# Reading a nanobody's interface with a response regulator

Our target is a response regulator transcription factor from Eggerthella sinensis, possibly just one domain of it: EAPEDAARRLSQSIVARCDEIAAAYALSPRETEVFMLLAQGRTCSFVQEELVLAESTVKTHMSHIYGKLGVSGRQEMMDLLFGESKEKTGA

Our starting binder is this nanobody: QVQLVESGGGLVQAGGSLRLSCTASGRTDYIHAMAWFRQAPGKEREFLATVSLAYGRTYYMDSVKGRFTISRDKGKNTVYLQMDSLKPEDTAVYYCTALLGGSGASIYWGQGTQVTVSS

This is the structural model for those sequences.
Amino acid sequence: EAPEDAARRLSQSIVARCDEIAAAYALSPRETEVFMLLAQGRTCSFVQEELVLAESTVKTHMSHIYGKLGVSGRQEMMDLLFGESKEKTGA
Amino acid sequence: QVQLVESGGGLVQAGGSLRLSCTASGRTDYIHAMAWFRQAPGKEREFLATVSLAYGRTYYMDSVKGRFTISRDKGKNTVYLQMDSLKPEDTAVYYCTALLGGSGASIYWGQGTQVTVSS
């Protein structure tokens, strides 16, 4: 399997998982658009430009998304979505 | 595989209270957060509250903040939803969810428990 094909398949799999999470957690259409861009690694300013939203509006959507998923910010969200599967330990 | 079992639903008069429970079993070591949703007849499913099992953080939708309290049982994968000052519009099927972390994050749902608030 060519490396480019494996990378494309992984990216499409990640997008599918994010779509599933957005639907399950009843993210609004706008929250879903913001979530998908953030999950792809886009910056807050990119999201503002792409969706034509004020910074405060994007940050409000981000706060709601993070809250619903039980994470405190982008890093925890990315760890949830893309981190390696491992047991959560008390150590 | 994670299995979720909700309990505590029932019929209650307006102004009353109920406490829902949800216990997760199976591969529970990977559960990142548990949450409550509800769905009233003819309406879309509504997110209510979540609690992070690793960090204990809670989050509430404004519609239930102040009336509902999500909590967890330390050392167990059990969460509760304390519902106070119930109104007829709170009538719905209440669902528990578990969000598992790591690569391939997964969402599991309970079968739901009916809450009916009569006036």

The site is largely helical. Target I21, A24, Y25 and L80 offer a hydrophobic surface to the binder's CDR3 and framework, while CDR1 and CDR2 meet the stretch from G67 to S72, along with E76.

Numbering runs sequentially along each chain, without an antibody scheme. Every structure and outcome you will see is a prediction, and none has been measured. Mutations are always in the binder, and we compare each mutant with the current lead, beginning with the starting design.

## The loops around target L80

We begin with Y59L/G102A, which ranks far lower. In the lead, binder Y59 rests on target G67 and K68, and G102 makes a backbone hydrogen bond with target L80. The mutant has no reliable pose, so we cannot see which contact suffers.

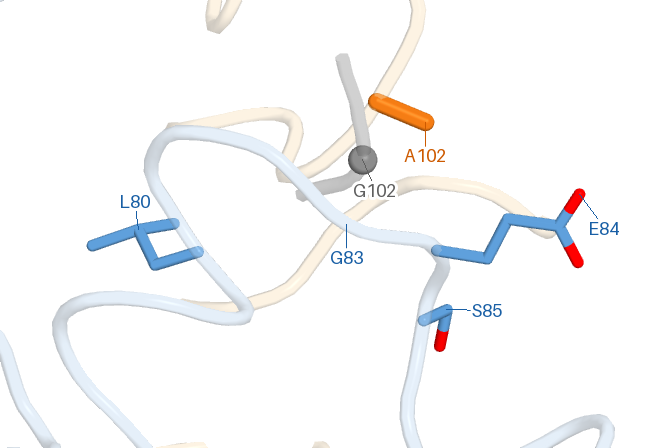
G102A near target L80 and G83, with the old side chain gray, the new one orange and target residues blue. Only one of the repeated predictions is pictured each time, with dashes for its possible hydrogen bonds; the text follows the consensus of the predictions, so the two can differ.

Next comes G101W/S103N in CDR3, and it ranks higher. Binder G101 only grazed target L80, whereas the tryptophan lies against L80 and G83. N103 gives up the serine's backbone hydrogen bond to target G83. The broad indole ring plausibly buries enough surface to cover that loss, though neither mutation is tested alone. We carry both forward.

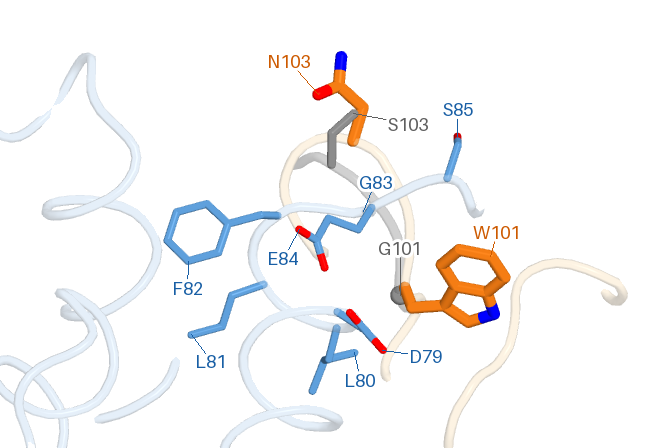
G101W and S103N beside target residues D79 through S85.

With H32N/S106G, the design ranks far lower and has no dependable pose. Binder H32 had touched target L80 and hydrogen-bonded to the backbone of L69 and G70, while S106 merely brushed R17. Histidine had more to lose, making it the likelier suspect.

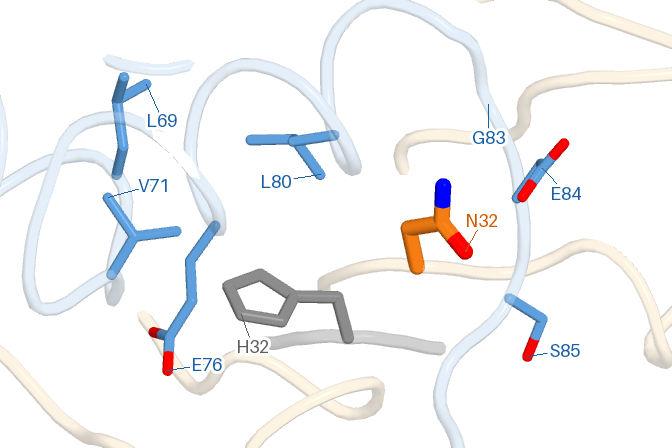
H32N among target L69, V71, E76 and L80.

A33S/A105G ranks higher and becomes the current lead. Binder S33 only skims target Y25 and L69. G105 loses alanine's contact with target L80 and its backbone hydrogen bond to R17, and H32 trades its hydrogen bonds for packing on target G70. Glycine may let CDR3 settle more comfortably, but the contacts don't explain the gain.

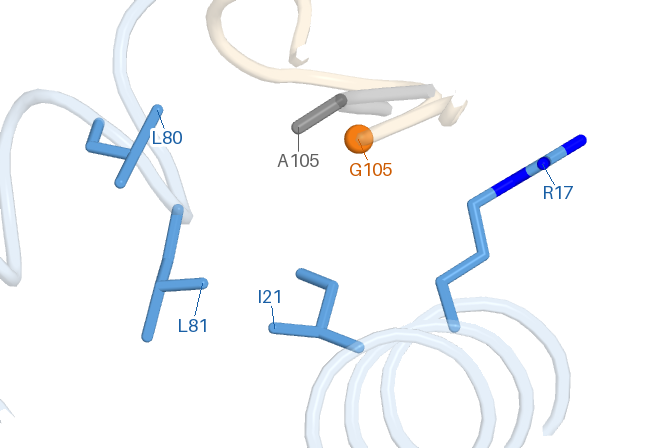
A105G near target R17, I21, L80 and L81.

Now take D29K/L99F/G104S, which ranks lower. Binder F99 keeps leucine's contacts with target I21, Y25 and L80 and adds L69. K29 bonds to target K88 through the backbone, and S104 finds no lasting partner. Meanwhile binder S52, W101 and I107 each lose some packing, so the larger ring may be displacing its neighbors.

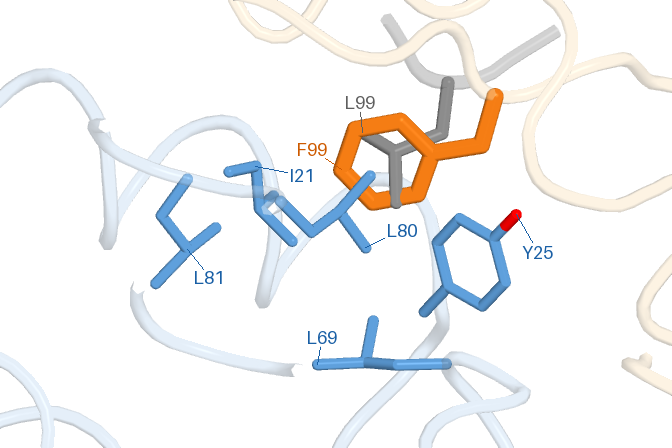
L99F among target I21, Y25, L69, L80 and L81.

H32F/L100W ranks far lower. Binder F32 adds target V71 to histidine's contacts, and W100 gains a backbone hydrogen bond to target R17, although D29 leaves target K88. These contacts hardly account for so large a drop. Perhaps the polar surroundings of position 32 suit phenylalanine poorly.

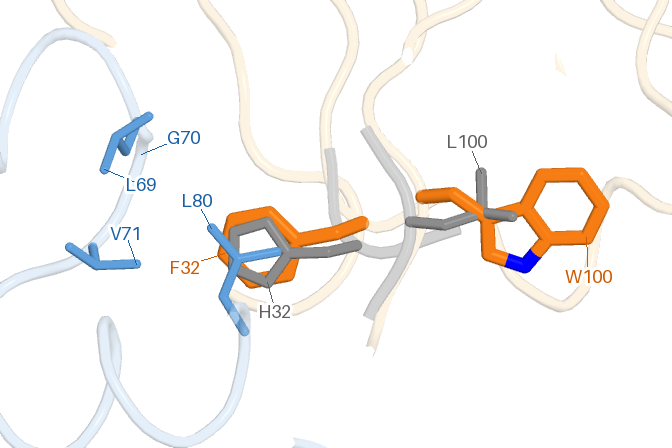
H32F and L100W, with target L69, G70, V71 and L80.

For S33M/W101D, the ranking is also far lower, with no trustworthy pose. Binder W101 had covered target D79, L80 and K86. Aspartate removes that ring and would bring negative charge near D79, while methionine may be too long for the space by target L69. Either could be responsible.

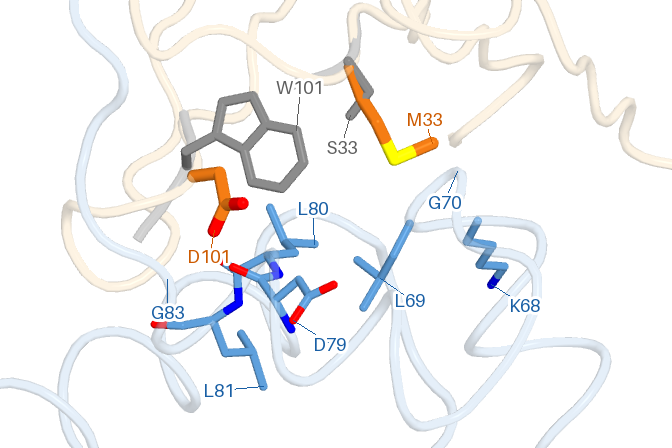
W101D and S33M laid onto the earlier design's pose, with target K68, L69, D79 and L80.

## Target K68 and the hydrophobic face

T50R/N103P/S106M ranks far lower and yields no convincing pose. Binder N103 and S106 had little contact, but T50 sat against target K68. Arginine there would set one long positive side chain beside another, and proline could separately distort CDR3.

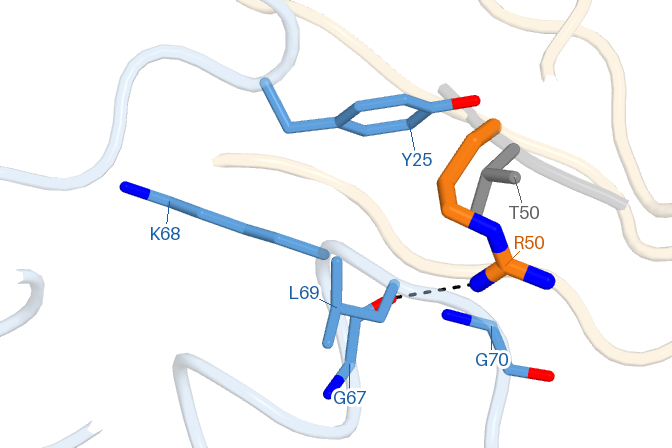
T50R near target Y25, G67, K68 and L69.

We turn to G102D/G105A/I107F, which comes out far lower. Binder D102 loses the backbone bond to target L80, while A105 presses on L80 and L81. Of isoleucine's target partners, E20, I21 and A24, F107 keeps only A24. With L99 also leaving target I21, CDR3 appears to have shifted.

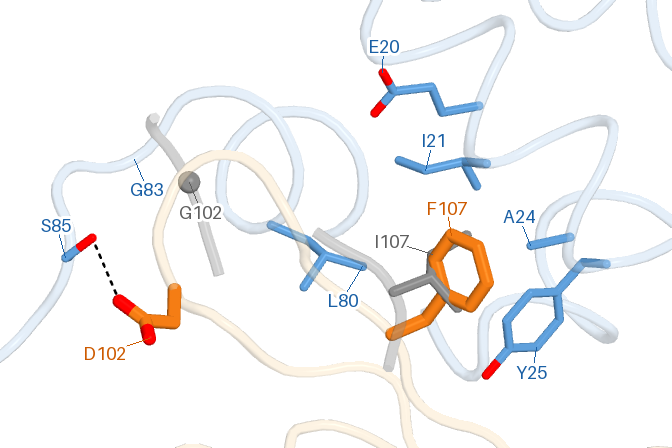
I107F and G102D, with target I21, A24, Y25 and L80.

L99V/G102D ranks far lower too. Binder D102 forms a salt bridge with target R17, but again lacks the backbone bond to L80. The shorter V99 keeps target Y25 and loses I21 and L80. A new charge pair apparently cannot make up for this loosened center.

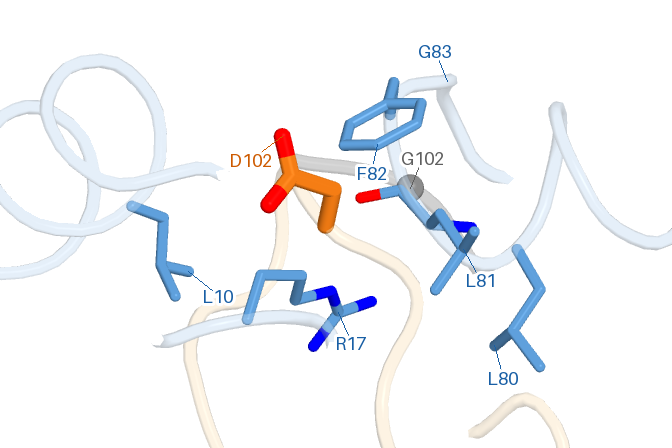
G102D near target R17, L80, L81 and F82.

What about L100V/G105A? It ranks lower. Binder V100 loses leucine's faint touch on target L80, and A105 moves against that residue. As in the previous mutant with G105A, position 102 loses its backbone bond and L99 leaves target I21. That repetition suggests the methyl group pushes the loop out of place.

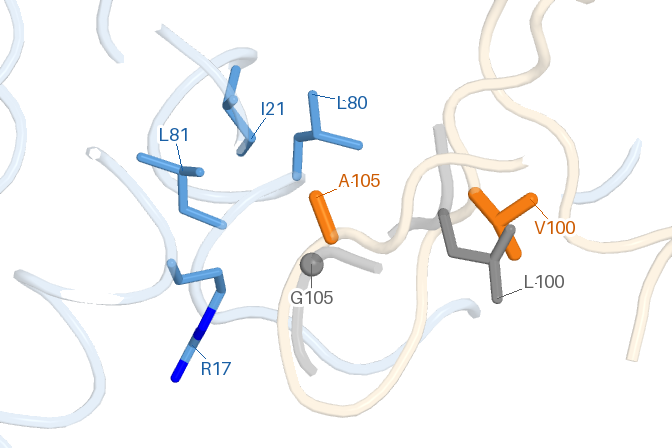
G105A and L100V, with target R17, I21, L80 and L81.

D29S/S52N/I107V ranks higher, and all three mutations enter the current lead. Binder S29 swaps contact with target K88 for a backbone hydrogen bond to S85. Where serine simply touched target G70, N52 hydrogen-bonds to its backbone. V107 exchanges target E20 for Y25, keeping I21 and A24. Binder S33 and T97 also gain hydrogen bonds, to target L69's backbone and Y25 respectively. The overall fit seems closer, but we cannot divide the credit.

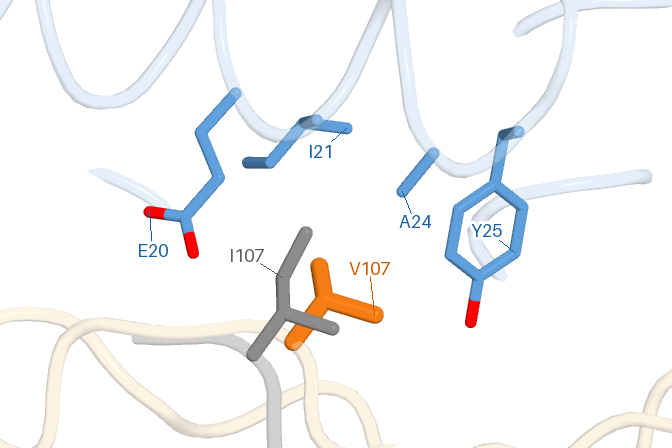
I107V beside target E20, I21, A24 and Y25.

## Target G70 and the edges of the site

Y30S/H32Q, both in CDR1, ranks far lower. Binder position 30 is only lightly engaged either way. Q32 keeps target L80 and hydrogen-bonds to the backbone of L69 and G70, yet L100 loses its bond to target R17 and V107 leaves I21. The local gain seems to cost contacts elsewhere.

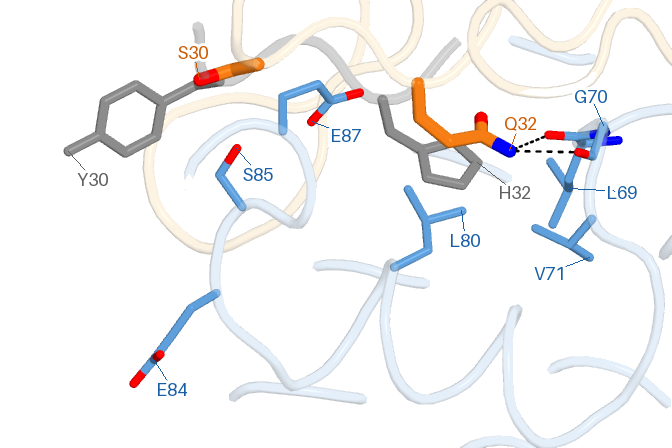
H32Q and Y30S, with target L69, G70, L80 and S85.

Paired differently, as H32Q/L100S, the design again ranks far lower. Binder Q32 hydrogen-bonds to target G70 and E76, but S100 lacks leucine's backbone bond to R17. Binder G102 also releases target L80, and framework R45 releases A23 and A24. Flexible glutamine may not hold the arrangement that histidine's ring supports.

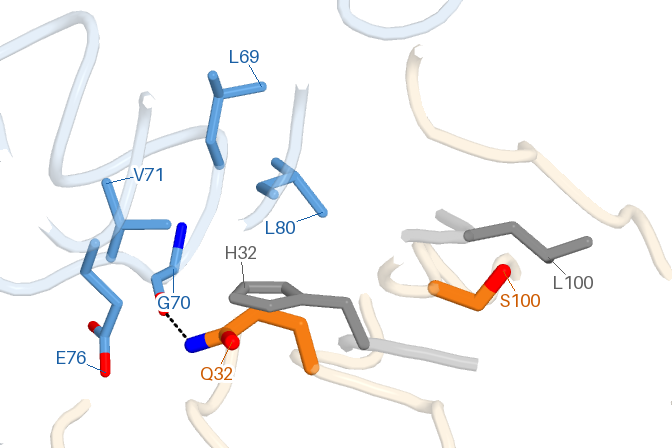
H32Q and L100S, with target G70, V71, E76 and L80.

Y55M/G102Y ranks about level with the lead, which stays. Binder M55 drops a marginal contact with target E76. Y102 preserves the backbone bond to target L80 and adds packing on R17, L81 and F82. So position 102 can accommodate a large side chain.

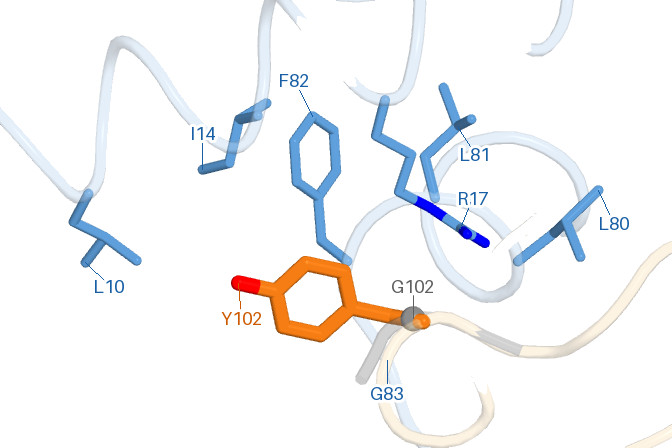
G102Y near target R17, L80, L81 and F82.

With N52Y/G102M, the ranking is lower. Binder M102 makes the same contacts as the tyrosine did, but Y52 loses asparagine's hydrogen bond to target G70, and W101 slips off target K86. The similar behavior at 102 points tentatively to position 52.

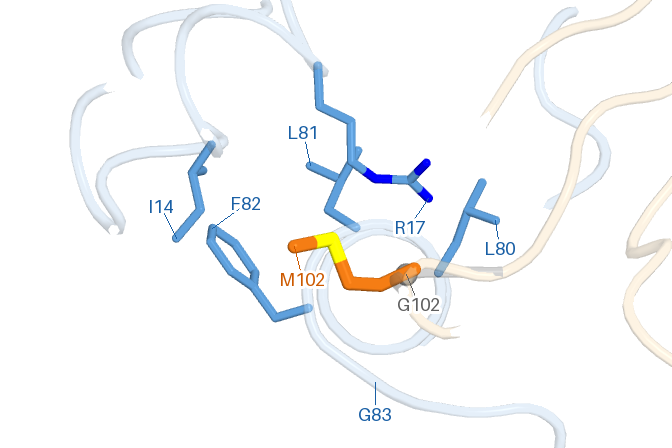
G102M near target R17, L80, L81 and F82.

Y30F/Y59W leaves the ranking essentially unchanged, and we keep the lead. Binder F30 now rests on target S85, where tyrosine only grazed E84. W59 retains target G67 and K68 and extends to H64. These edges seem to accept other aromatic rings without rewarding them.

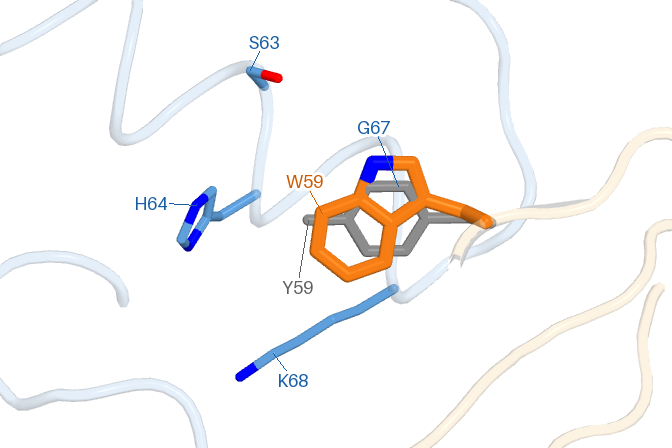
Y59W beside target S63, H64, G67 and K68.

T50I/G105N ranks far lower, and its pose is too uncertain to read. In the lead, binder T50 touches target K68 and G105 makes a backbone hydrogen bond to R17. Both replacements add bulk, and crowding at 105 would agree with what alanine did.

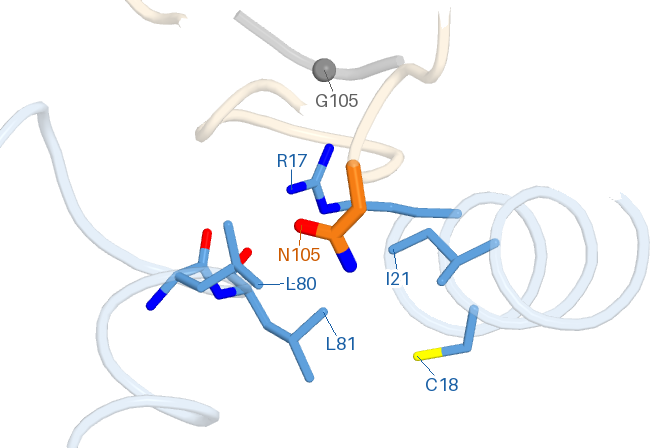
G105N laid onto the earlier design's pose, near target R17, I21 and L80.

H32Q/G102D likewise lands far lower, without a credible pose. It alters both binder residues that flank target L80 here, H32 with its packing and G102 with its backbone bond. Each mutation has accompanied large drops before, though never alone.

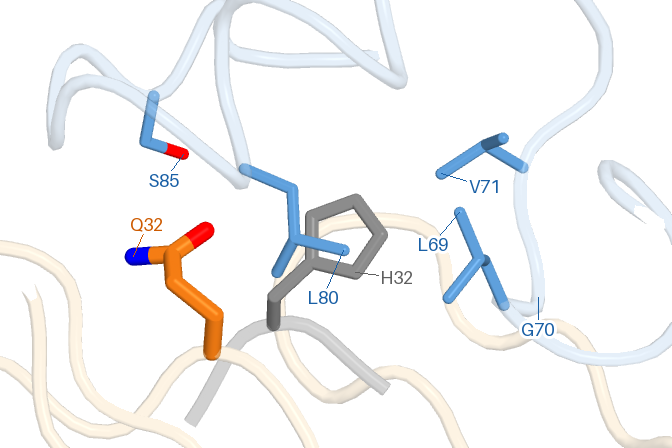
H32Q near target L69, G70, V71 and L80.

## The whole interface

The best design combines D29S/A33S/S52N/G101W/S103N/A105G/I107V. It ranks far higher than the start, and its predicted interface is confident: QVQLVESGGGLVQAGGSLRLSCTASGRTSYIHSMAWFRQAPGKEREFLATVNLAYGRTYYMDSVKGRFTISRDKGKNTVYLQMDSLKPEDTAVYYCTALLWGNGGSVYWGQGTQVTVSS

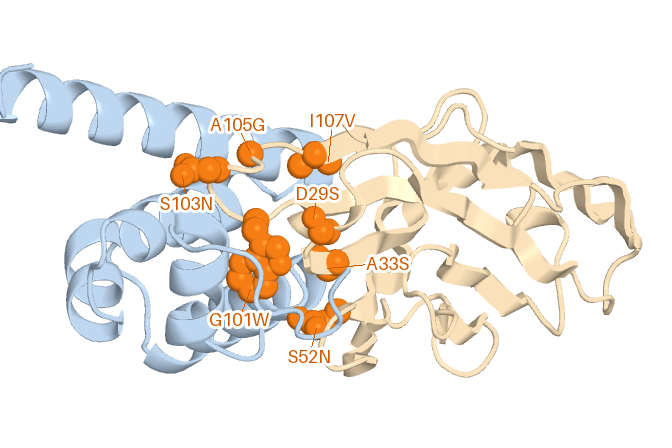
The final complex, with the target pale blue, the binder pale orange and side chains that differ from the start as orange spheres.

So what does this target want? With the caution that mutations were always tested in groups, the predictions favor close hydrophobic cover of target I21, A24, Y25 and L80. That means leucine at binder 99, compact valine at 107 and tryptophan at 101, supported by framework F37, F47 and W109.

Around that center, they favor hydrogen bonds to the target's backbone: binder S33 to L69, N52 to G70, S29 to S85 and position 102 to L80. Glycine suffices at 102, and tyrosine appears tolerated. Binder L100 and G105 hold target R17 through their own backbones, and R57 pairs with target E76. Keep histidine at binder 32, with small T50 and an aromatic ring at 59 against target K68.

The predictions disfavor designs that replace binder H32 or L100, enlarge positions 50 or 105, resize L99, or put aspartate at 101 or 102. A new contact seems to help only when the rest of the interface stays seated.